Substitutions in a minibinder against a Tox-REase-5 domain

The target was a Tox-REase-5 domain-containing protein from Bacteroidota.

Target sequence: MDVFGLNVFWSGGSNAKIAAEQFAKNNHGRTTLEMTPRGYLLEDLTNEKFSSGEWTNANWETKGKPVWKQASSDFAYNAVKDYKLGKITHVDVFIDSSKYQKKKSIWNSLEMKILKENGVPIKYHRVKCKS

Starting binder, 80 residues: MKLTEKEAKKIAKEFFNDESIQALLKKAEKLAKNGGSSSSGSSLSSAIRLIFRIFKLFRRWVKRRFGEEILKQVMKILNS

Computed backbone of the complex, before any changes:
């Protein structure tokens, strides 16, 4: 049982990621996938695979993305579990609409579907550049 | 904000109880045990390097998750 496992989602690039991380830091017990030990290890693995040339931009969709999809699926199902246990009333997602790619995002194609199919309410936060 | 010893230990437990981190710890244990299977200590050296890497990852994760101030306090408490 982990009271600190209140999951926060994001999509649309670094501004949304930073905003989600800041939200998680300012609100007791919240985390993004990348702020979990698993997500941090995956970032480290990803850096190693690109440095060695095993992963490239050309093979990302077949080599790297599936690994991240599995972690994202588990992250979404953990939020479903928290909702069913009454630990949360909704999930928060941070979207940068200027860089959001609906059909290609793991949020839209996987995480959101898991949450909606399990009746978890979603609160959207739109993130914009200040320029 | 001041952390208690209990809070610092809870932060450490969150990291070290993670299944992915546990898998790395088991790999390090296996490398340390295999140190006698070759005529060199290269397996033990690899185990030591992996342990230091896990500890480095812990510090970086705490900083990422909770910030620099909390990291400083966690390290002060856990090293005391």
């Amino acid at each position: 049982m982990d009271v600190f496992g209140l999951n926060v989602f994001w999509s649309g690039g670094s501004n949304a990621k930073i905003a989600a991380e800041q939200f998680a830091k300012n609100n007791h017990g919240r985390t993004t996938l990348e702020m979990t030990p698993r997500g941090y290890l995956l970032e480290d693995l990803t850096n190693e695979k690109f440095s060695s040339g095993e992963w490239t931009n050309a093979n990302w969709e077949t080599k790297g993305k599936p690994v991240w999809k599995q972690a994202s699926s588990d992250f979404a199902y953990n939020a479903v579990k928290d909702y069913k246990l009454g630990k949360i009333t909704h999930v928060d997602v941070f979207i940068d609409s200027s860089k959001y790619q609906k059909k290609k995002s793991i949020w839209n194609s996987l995480e959101m579907k898991i949450l909606k199919e399990n009746g978890v309410p979603i609160k959207y936060h739109r993130v914009k550049c200040k320029s | 904000m001041k952390l208690t010893e209990k809070e610092a230990k809870k932060i450490a437990k969150e990291f070290f109880n993670d299944e992915s981190i546990q898998a790395l710890l088991k790999k390090a244990e296996k490398l340390a045990k295999n140190g006698g299977s070759s005529s060199s200590g290269s397996s033990l050296s690899s185990a030591i390097r992996l342990i230091f890497r896990i500890f480095k990852l812990f510090r970086r994760w705490v900083k990422r998750r909770f910030g620099e101030e909390i990291l400083k306090q966690v390290m002060k408490i856990l090293n005391s």

All structures and binding outcomes here were computed, not measured.

Round 1. Ile21→Phe with Arg64→His was predicted to weaken binding. In the parent, the best design so far, binder Ile21 lay against target Pro37 and Leu41, while binder Arg64 formed salt bridges with target Glu21 and Glu43. The variant could not be placed reliably. A bulkier ring at 21 or the lost charge at 64 may have been responsible.

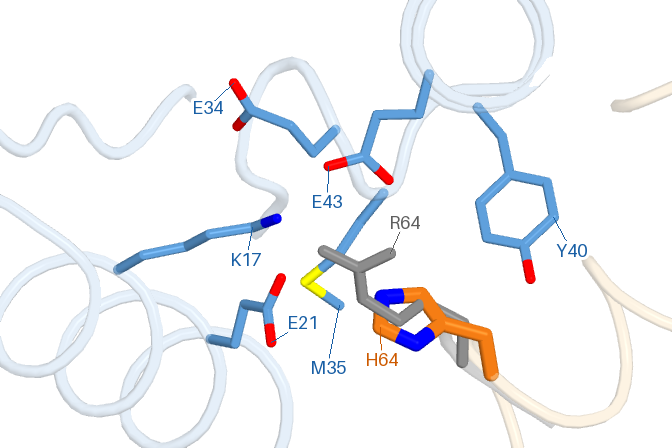
Arg64→His near target Glu21, Tyr40 and Glu43, with the old side chain gray, the new one orange and target residues blue. In every panel, a dashed line is a polar contact in that particular model; only those that persist from model to model count as bonds in the text.

Round 2. With Asp18→Gln and Arg60→Phe in the sequence, predicted affinity was lower. The binder's loop residue Asp18 had touched target Pro37, and Arg60, in the third helix, had hydrogen-bonded to target Tyr40. Phenylalanine cannot make that bond, but no dependable complex emerged to show which substitution mattered.

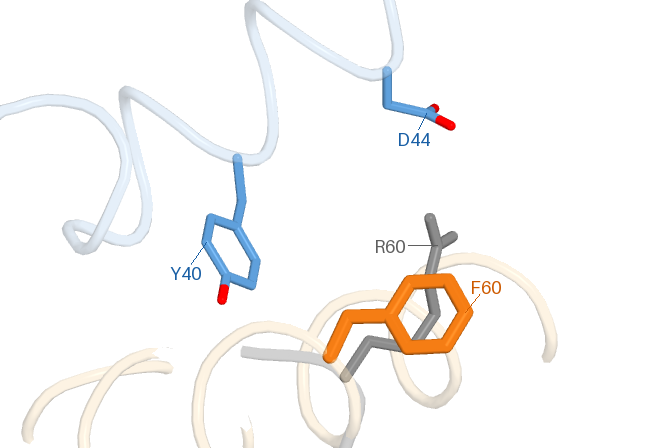
Arg60→Phe with target Tyr40 and Asp44.

Round 3. The Trp61→His, Arg65→Thr variant was judged probably looser than the parent. Binder Trp61 had covered target Pro37 and Tyr40 and hydrogen-bonded to the backbone of target Met35; binder Arg65 had reached the backbone of target Arg30. The new binding mode was uncertain, but the smaller side chains plausibly fell short of these partners.

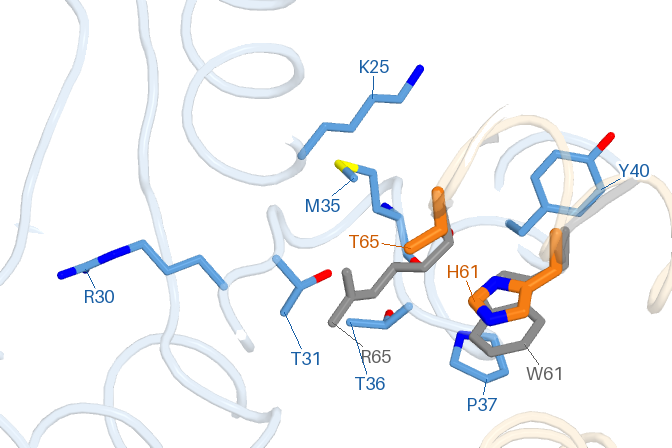
Trp61→His and Arg65→Thr, overlaid on the parent's pose, with target Arg30, Met35, Pro37 and Tyr40.

Round 4. The Leu24→Gln, Arg53→Glu variant looked like a worse binder in the model, which found no convincing arrangement for it. Binder Leu24 had met target Leu41, and binder Arg53 had paired with target Asp44 and Glu48. A polar amide would suit the leucine poorly, and glutamate would probably repel the two acids.

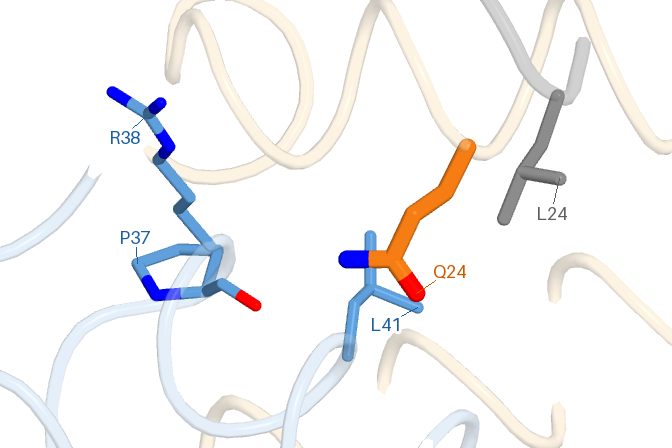
Leu24→Gln, overlaid on the parent's pose, with target Pro37, Arg38 and Leu41.

Round 5. The binder was altered by Leu24→Val, and its predicted grip tightened. Valine kept the nonpolar contact with target Leu41. Elsewhere, binder Ser20 gained a hydrogen bond to target Arg38, while binder Arg60 and Arg64 lost their bonds to target Tyr40 and Glu43, respectively. The shorter side chain may have let the second helix settle differently. This variant became the parent.

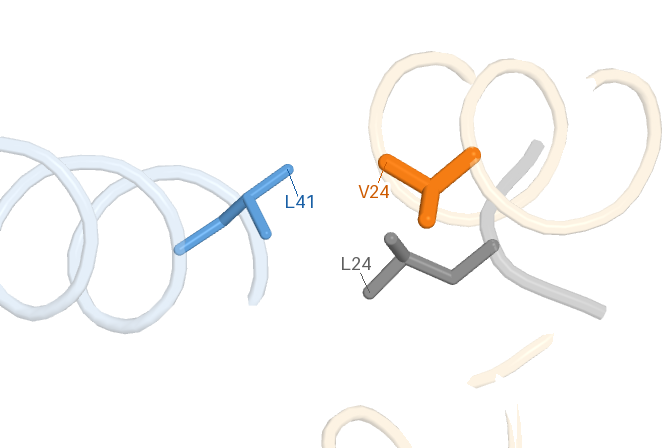
Leu24→Val beside target Leu41.

Round 6. Lys27→Leu weakened predicted binding. Neither side chain at this site in the binder's second helix made a lasting contact with the target, so the contacts did not explain the loss.

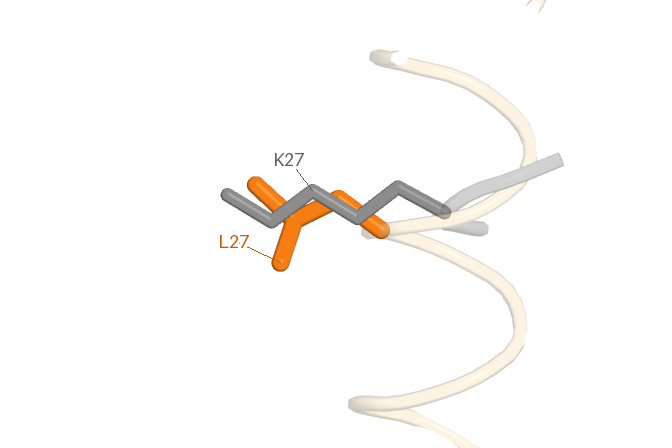
Lys27→Leu, with no target residue near enough to be drawn.

Round 7. Once Phe15→Leu was introduced, computed affinity was much lower. Phe15, in the binder's first helix, had rested against target Pro37, and the variant had no reliable placement. Aromatic faces stack well against proline, and leucine offers no such face.

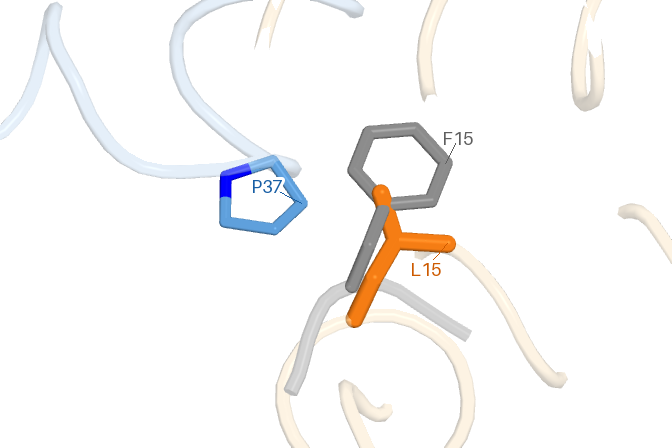
Phe15→Leu beside target Pro37.

Round 8. Phe15→Tyr gave a complex predicted to be far looser than the parent's. Tyrosine still touched target Pro37, and no favorable contact disappeared, leaving the drop unexplained. Aromatic character alone was evidently insufficient; the site may have required the particular shape of phenylalanine, without an added hydroxyl.

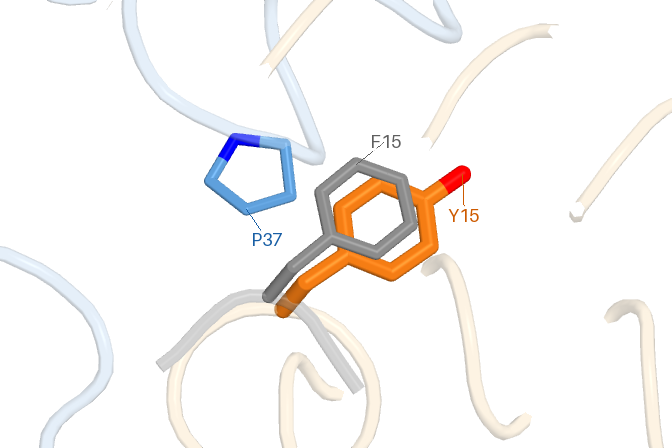
Phe15→Tyr beside target Pro37.

Round 9. The Glu14→Tyr, Asp18→Val, Arg53→Lys variant appeared, by prediction, a poorer binder. Binder Tyr14 lay against target Phe4 and Pro37, which glutamate had only grazed. Val18 kept the loop's contact with that proline, and Lys53 kept both salt bridges. Binder Arg65 regained a backbone hydrogen bond to target Arg30, while binder Ser20 lost its bond to target Arg38. No single cause stood out.

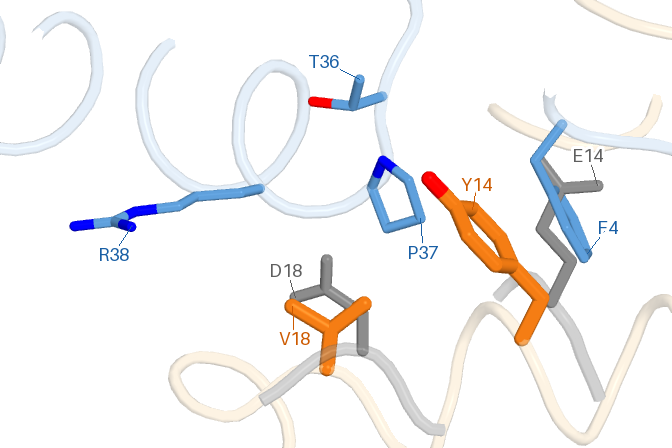
Glu14→Tyr and Asp18→Val with target Phe4, Thr36, Pro37 and Arg38.

Round 10. Arg60→Lys and Arg64→Phe together tightened the modelled grip. Binder Lys60 stayed against target Tyr40. Binder Arg64 had paired with target Glu21 but sat near the like-charged target Lys25; phenylalanine instead lay along both and against target Met35. Relief of repulsion may have helped, although neither substitution was tried alone. Both were carried forward, despite the loss of binder Ser20's hydrogen bond.

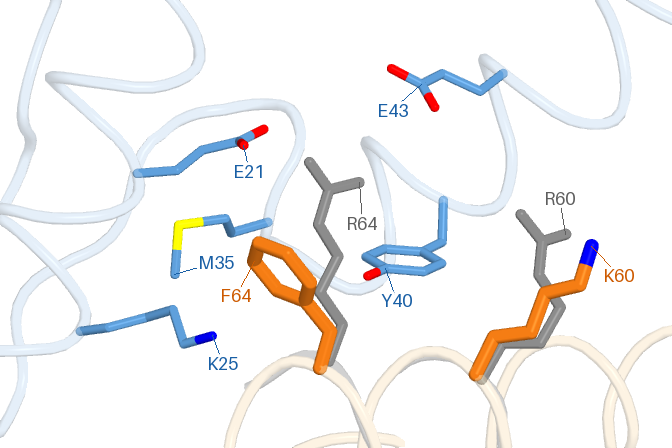
Arg64→Phe and Arg60→Lys with target Glu21, Lys25, Met35 and Tyr40.

Round 11. Asp18→Glu, Phe64→Ile and Arg65→Met were predicted to weaken binding. Binder Glu18 extended the loop's contact to target Arg38, and Met65 met target Met35 more fully than arginine had. Ile64, however, exchanged the ring's partners for target Tyr40. That exchange may have been costly, but it was not isolated.

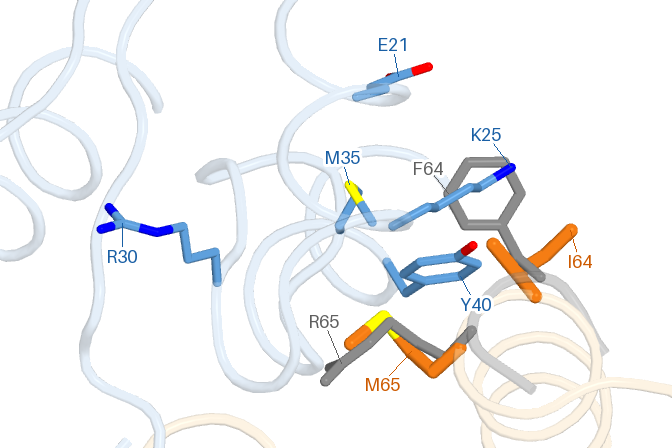
Phe64→Ile and Arg65→Met with target Glu21, Lys25, Met35 and Tyr40.

Round 12. With Ile21→Val, Ile54→Glu and Leu57→Phe in place, expected affinity fell steeply. Binder Val21 lost target Pro37 and only brushed target Leu41, and Glu54 lost isoleucine's faint contact with that leucine. Binder Leu57 had spanned target Tyr40, Leu41 and Asp44, whereas phenylalanine reached only Leu41. The binder shifted and its Arg53 parted from target Asp44, suggesting that disturbing the nonpolar center had unseated its neighbors.

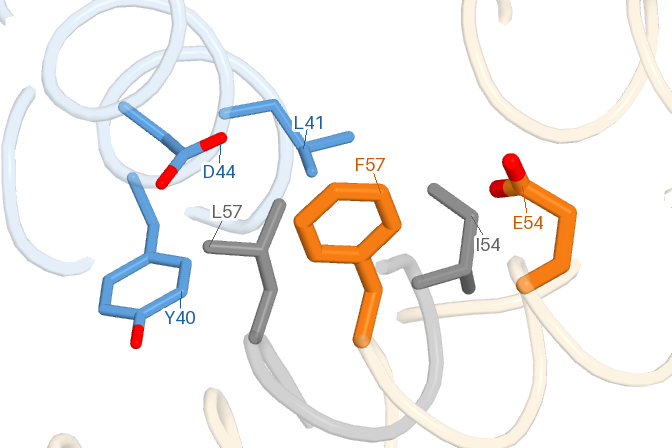
Leu57→Phe and Ile54→Glu with target Tyr40, Leu41 and Asp44.

Round 13. The Arg49→Lys, Ile54→Val, Phe64→Gly variant was judged probably tighter than the parent. Binder position 49 remained out of contact, and Val54 drew back from target Leu41. Gly64 gave up the ring's contacts but hydrogen-bonded through its backbone to target Lys25, and binder Ser20 recovered its bond to target Arg38. Removing the side chain may have opened the backbone to the lysine, though the credit could not be divided. All three substitutions entered the new parent.

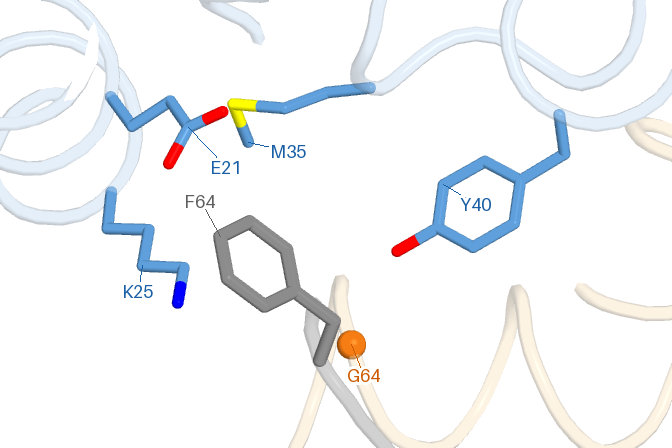
Phe64→Gly with target Glu21, Lys25, Met35 and Tyr40.

Round 14. The Asp18→Ser, Ser20→Glu, Gly64→Asn variant looked like a far worse binder in the model. Binder Ser18 still touched target Pro37, Glu20 replaced the hydrogen bond to target Arg38 with a salt bridge, and Asn64 hydrogen-bonded to target Lys25 and Tyr40. These seemingly favorable contacts did not account for the result.

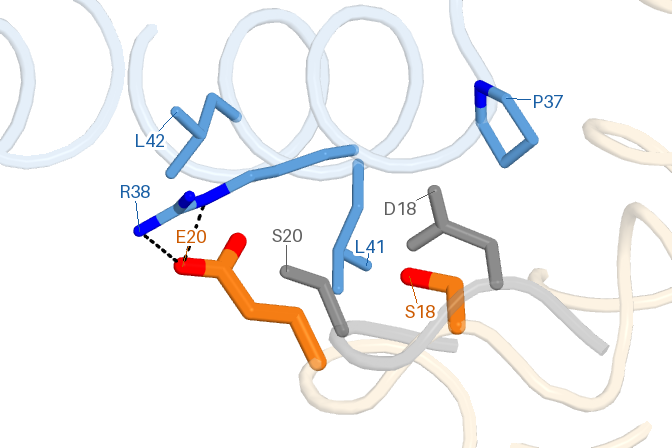
Ser20→Glu and Asp18→Ser with target Pro37, Arg38 and Leu41.

Round 15. The binder received Asp18→Val, Leu57→Trp and Trp61→Met, and its predicted grip loosened greatly. No trustworthy complex was obtained. Tryptophan at 57 may have crowded target Tyr40 and Leu41, while methionine at 61 lacked the indole that had hydrogen-bonded to the backbone of target Met35.

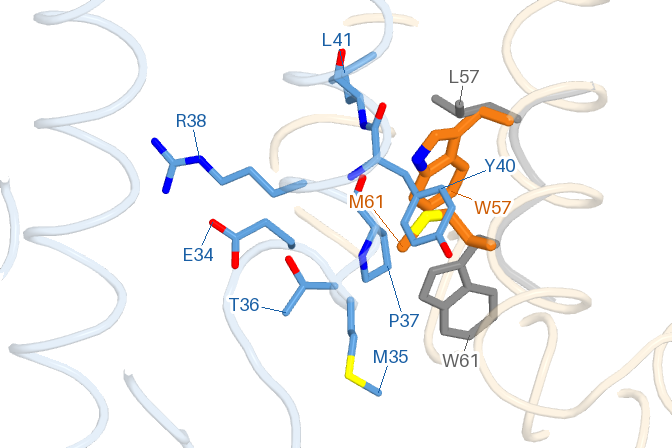
Leu57→Trp and Trp61→Met, overlaid on the parent's pose, with target Met35, Pro37, Tyr40 and Leu41.

Round 16. Glu14→Phe, Leu57→Phe and Gly64→Ala sharply weakened predicted binding and left the binder's position uncertain. Its contacts with target Tyr40, Leu41 and Asp44 from position 57, and with target Lys25 from 64, could no longer be confirmed. Every variant with a ring at 57 had fared poorly, which suggested limited room, although each carried other substitutions.

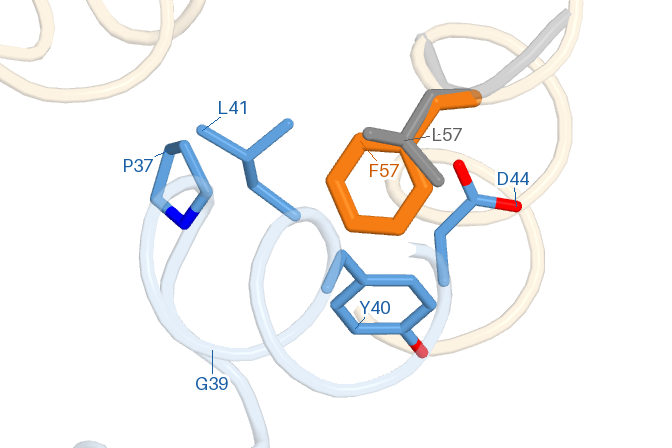
Leu57→Phe, overlaid on the parent's pose, with target Pro37, Tyr40, Leu41 and Asp44.

Round 17. Once Val24→Ala and Trp61→Leu were present, computed affinity was far lower. Binder Ala24 no longer reached target Leu41. Leu61 retained target Thr36, Pro37 and Tyr40 and added Phe4, but could not hydrogen-bond to the backbone of target Met35. New contacts from binder Ile11 and Glu14 to target Val3 apparently did not compensate.

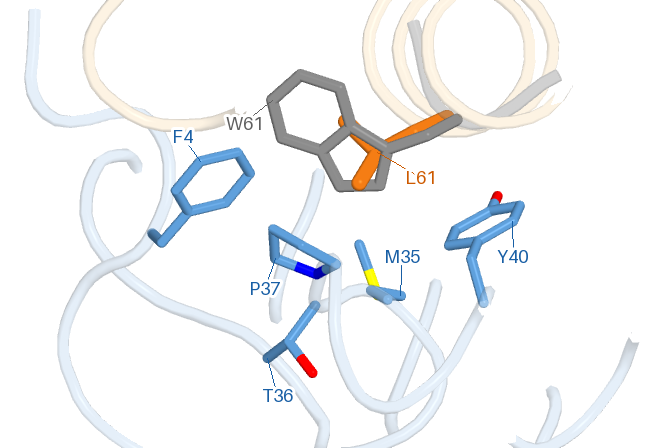
Trp61→Leu with target Phe4, Met35, Thr36, Pro37 and Tyr40.

Round 18. The Asn34→Gln, Leu57→Asn variant was predicted to be roughly indistinguishable from the parent. Binder position 34 stayed clear of the target. Asn57, similar in size to leucine, kept the same partners and added a hydrogen bond to target Asp44, which also paired with binder Lys56. These gains may have offset binder Val24's lost contact with target Leu41. The parent was retained.

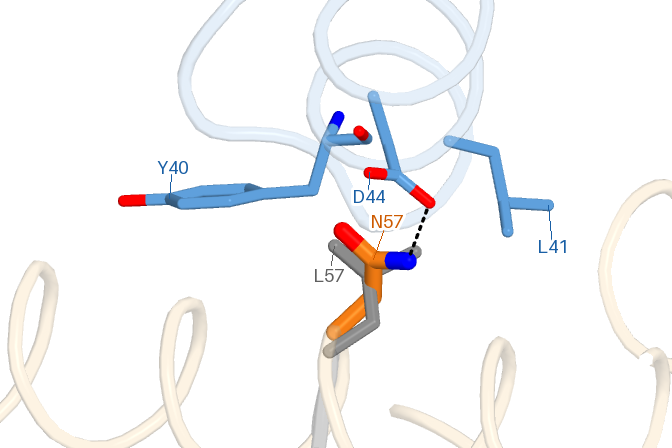
Leu57→Asn with target Tyr40, Leu41 and Asp44.

Round 19. The Glu14→Met, Phe15→Ile variant emerged from the prediction as a much poorer binder. Binder Met14 only skimmed target Pro37, as glutamate had, and Ile15 still touched it. Binder Ser20 lost its hydrogen bond, while Arg65 gained contact with target Met35. Given rounds 7 and 8, replacing phenylalanine was the likelier cause.

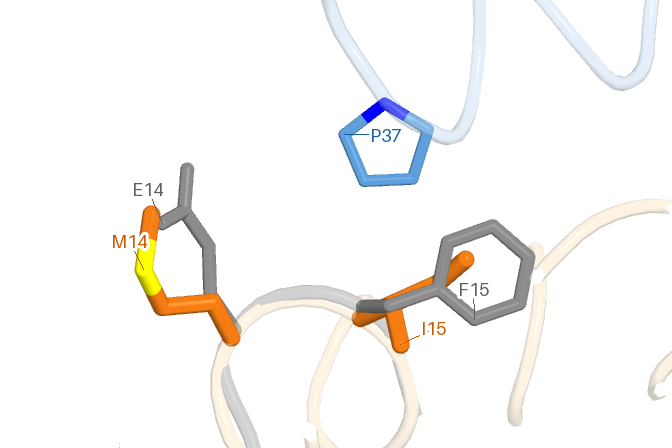
Phe15→Ile and Glu14→Met beside target Pro37.

The best design came from round 13 and carried Leu24→Val, Arg49→Lys, Ile54→Val, Arg60→Lys and Arg64→Gly. It was predicted to bind far better than the starting design, through a confidently modelled interface.

Final sequence: MKLTEKEAKKIAKEFFNDESIQAVLKKAEKLAKNGGSSSSGSSLSSAIKLIFRVFKLFRKWVKGRFGEEILKQVMKILNS

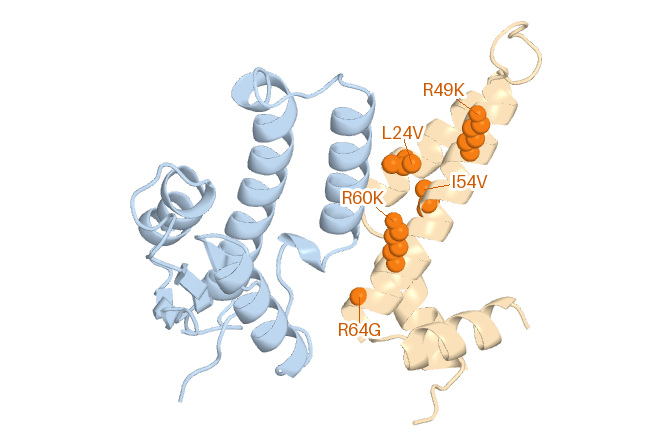
The final complex, with the target pale blue, the binder pale orange and side chains that differ from the start shown as orange spheres.

The predictions favored a close nonpolar fit over target Pro37, Tyr40 and Leu41. On the binder, this meant phenylalanine at 15, isoleucine at 21, valine rather than leucine at 24, a leucine-sized residue at 57, and tryptophan at 61, which also bonded to the target's Met35 backbone. Around that center, they favored Asp18 against target Pro37, Ser20 toward target Arg38, a positive charge at 53 facing target Asp44 and Glu48, Lys60 along target Tyr40, and Gly64 offering its backbone to target Lys25.

They disfavored replacing binder Phe15 or Lys27 and, less certainly because the substitutions came in groups, replacing Trp61, placing a ring at 57, an acid at 53, or alanine or glutamine at 24. Extra contacts alone did not reliably improve predicted binding.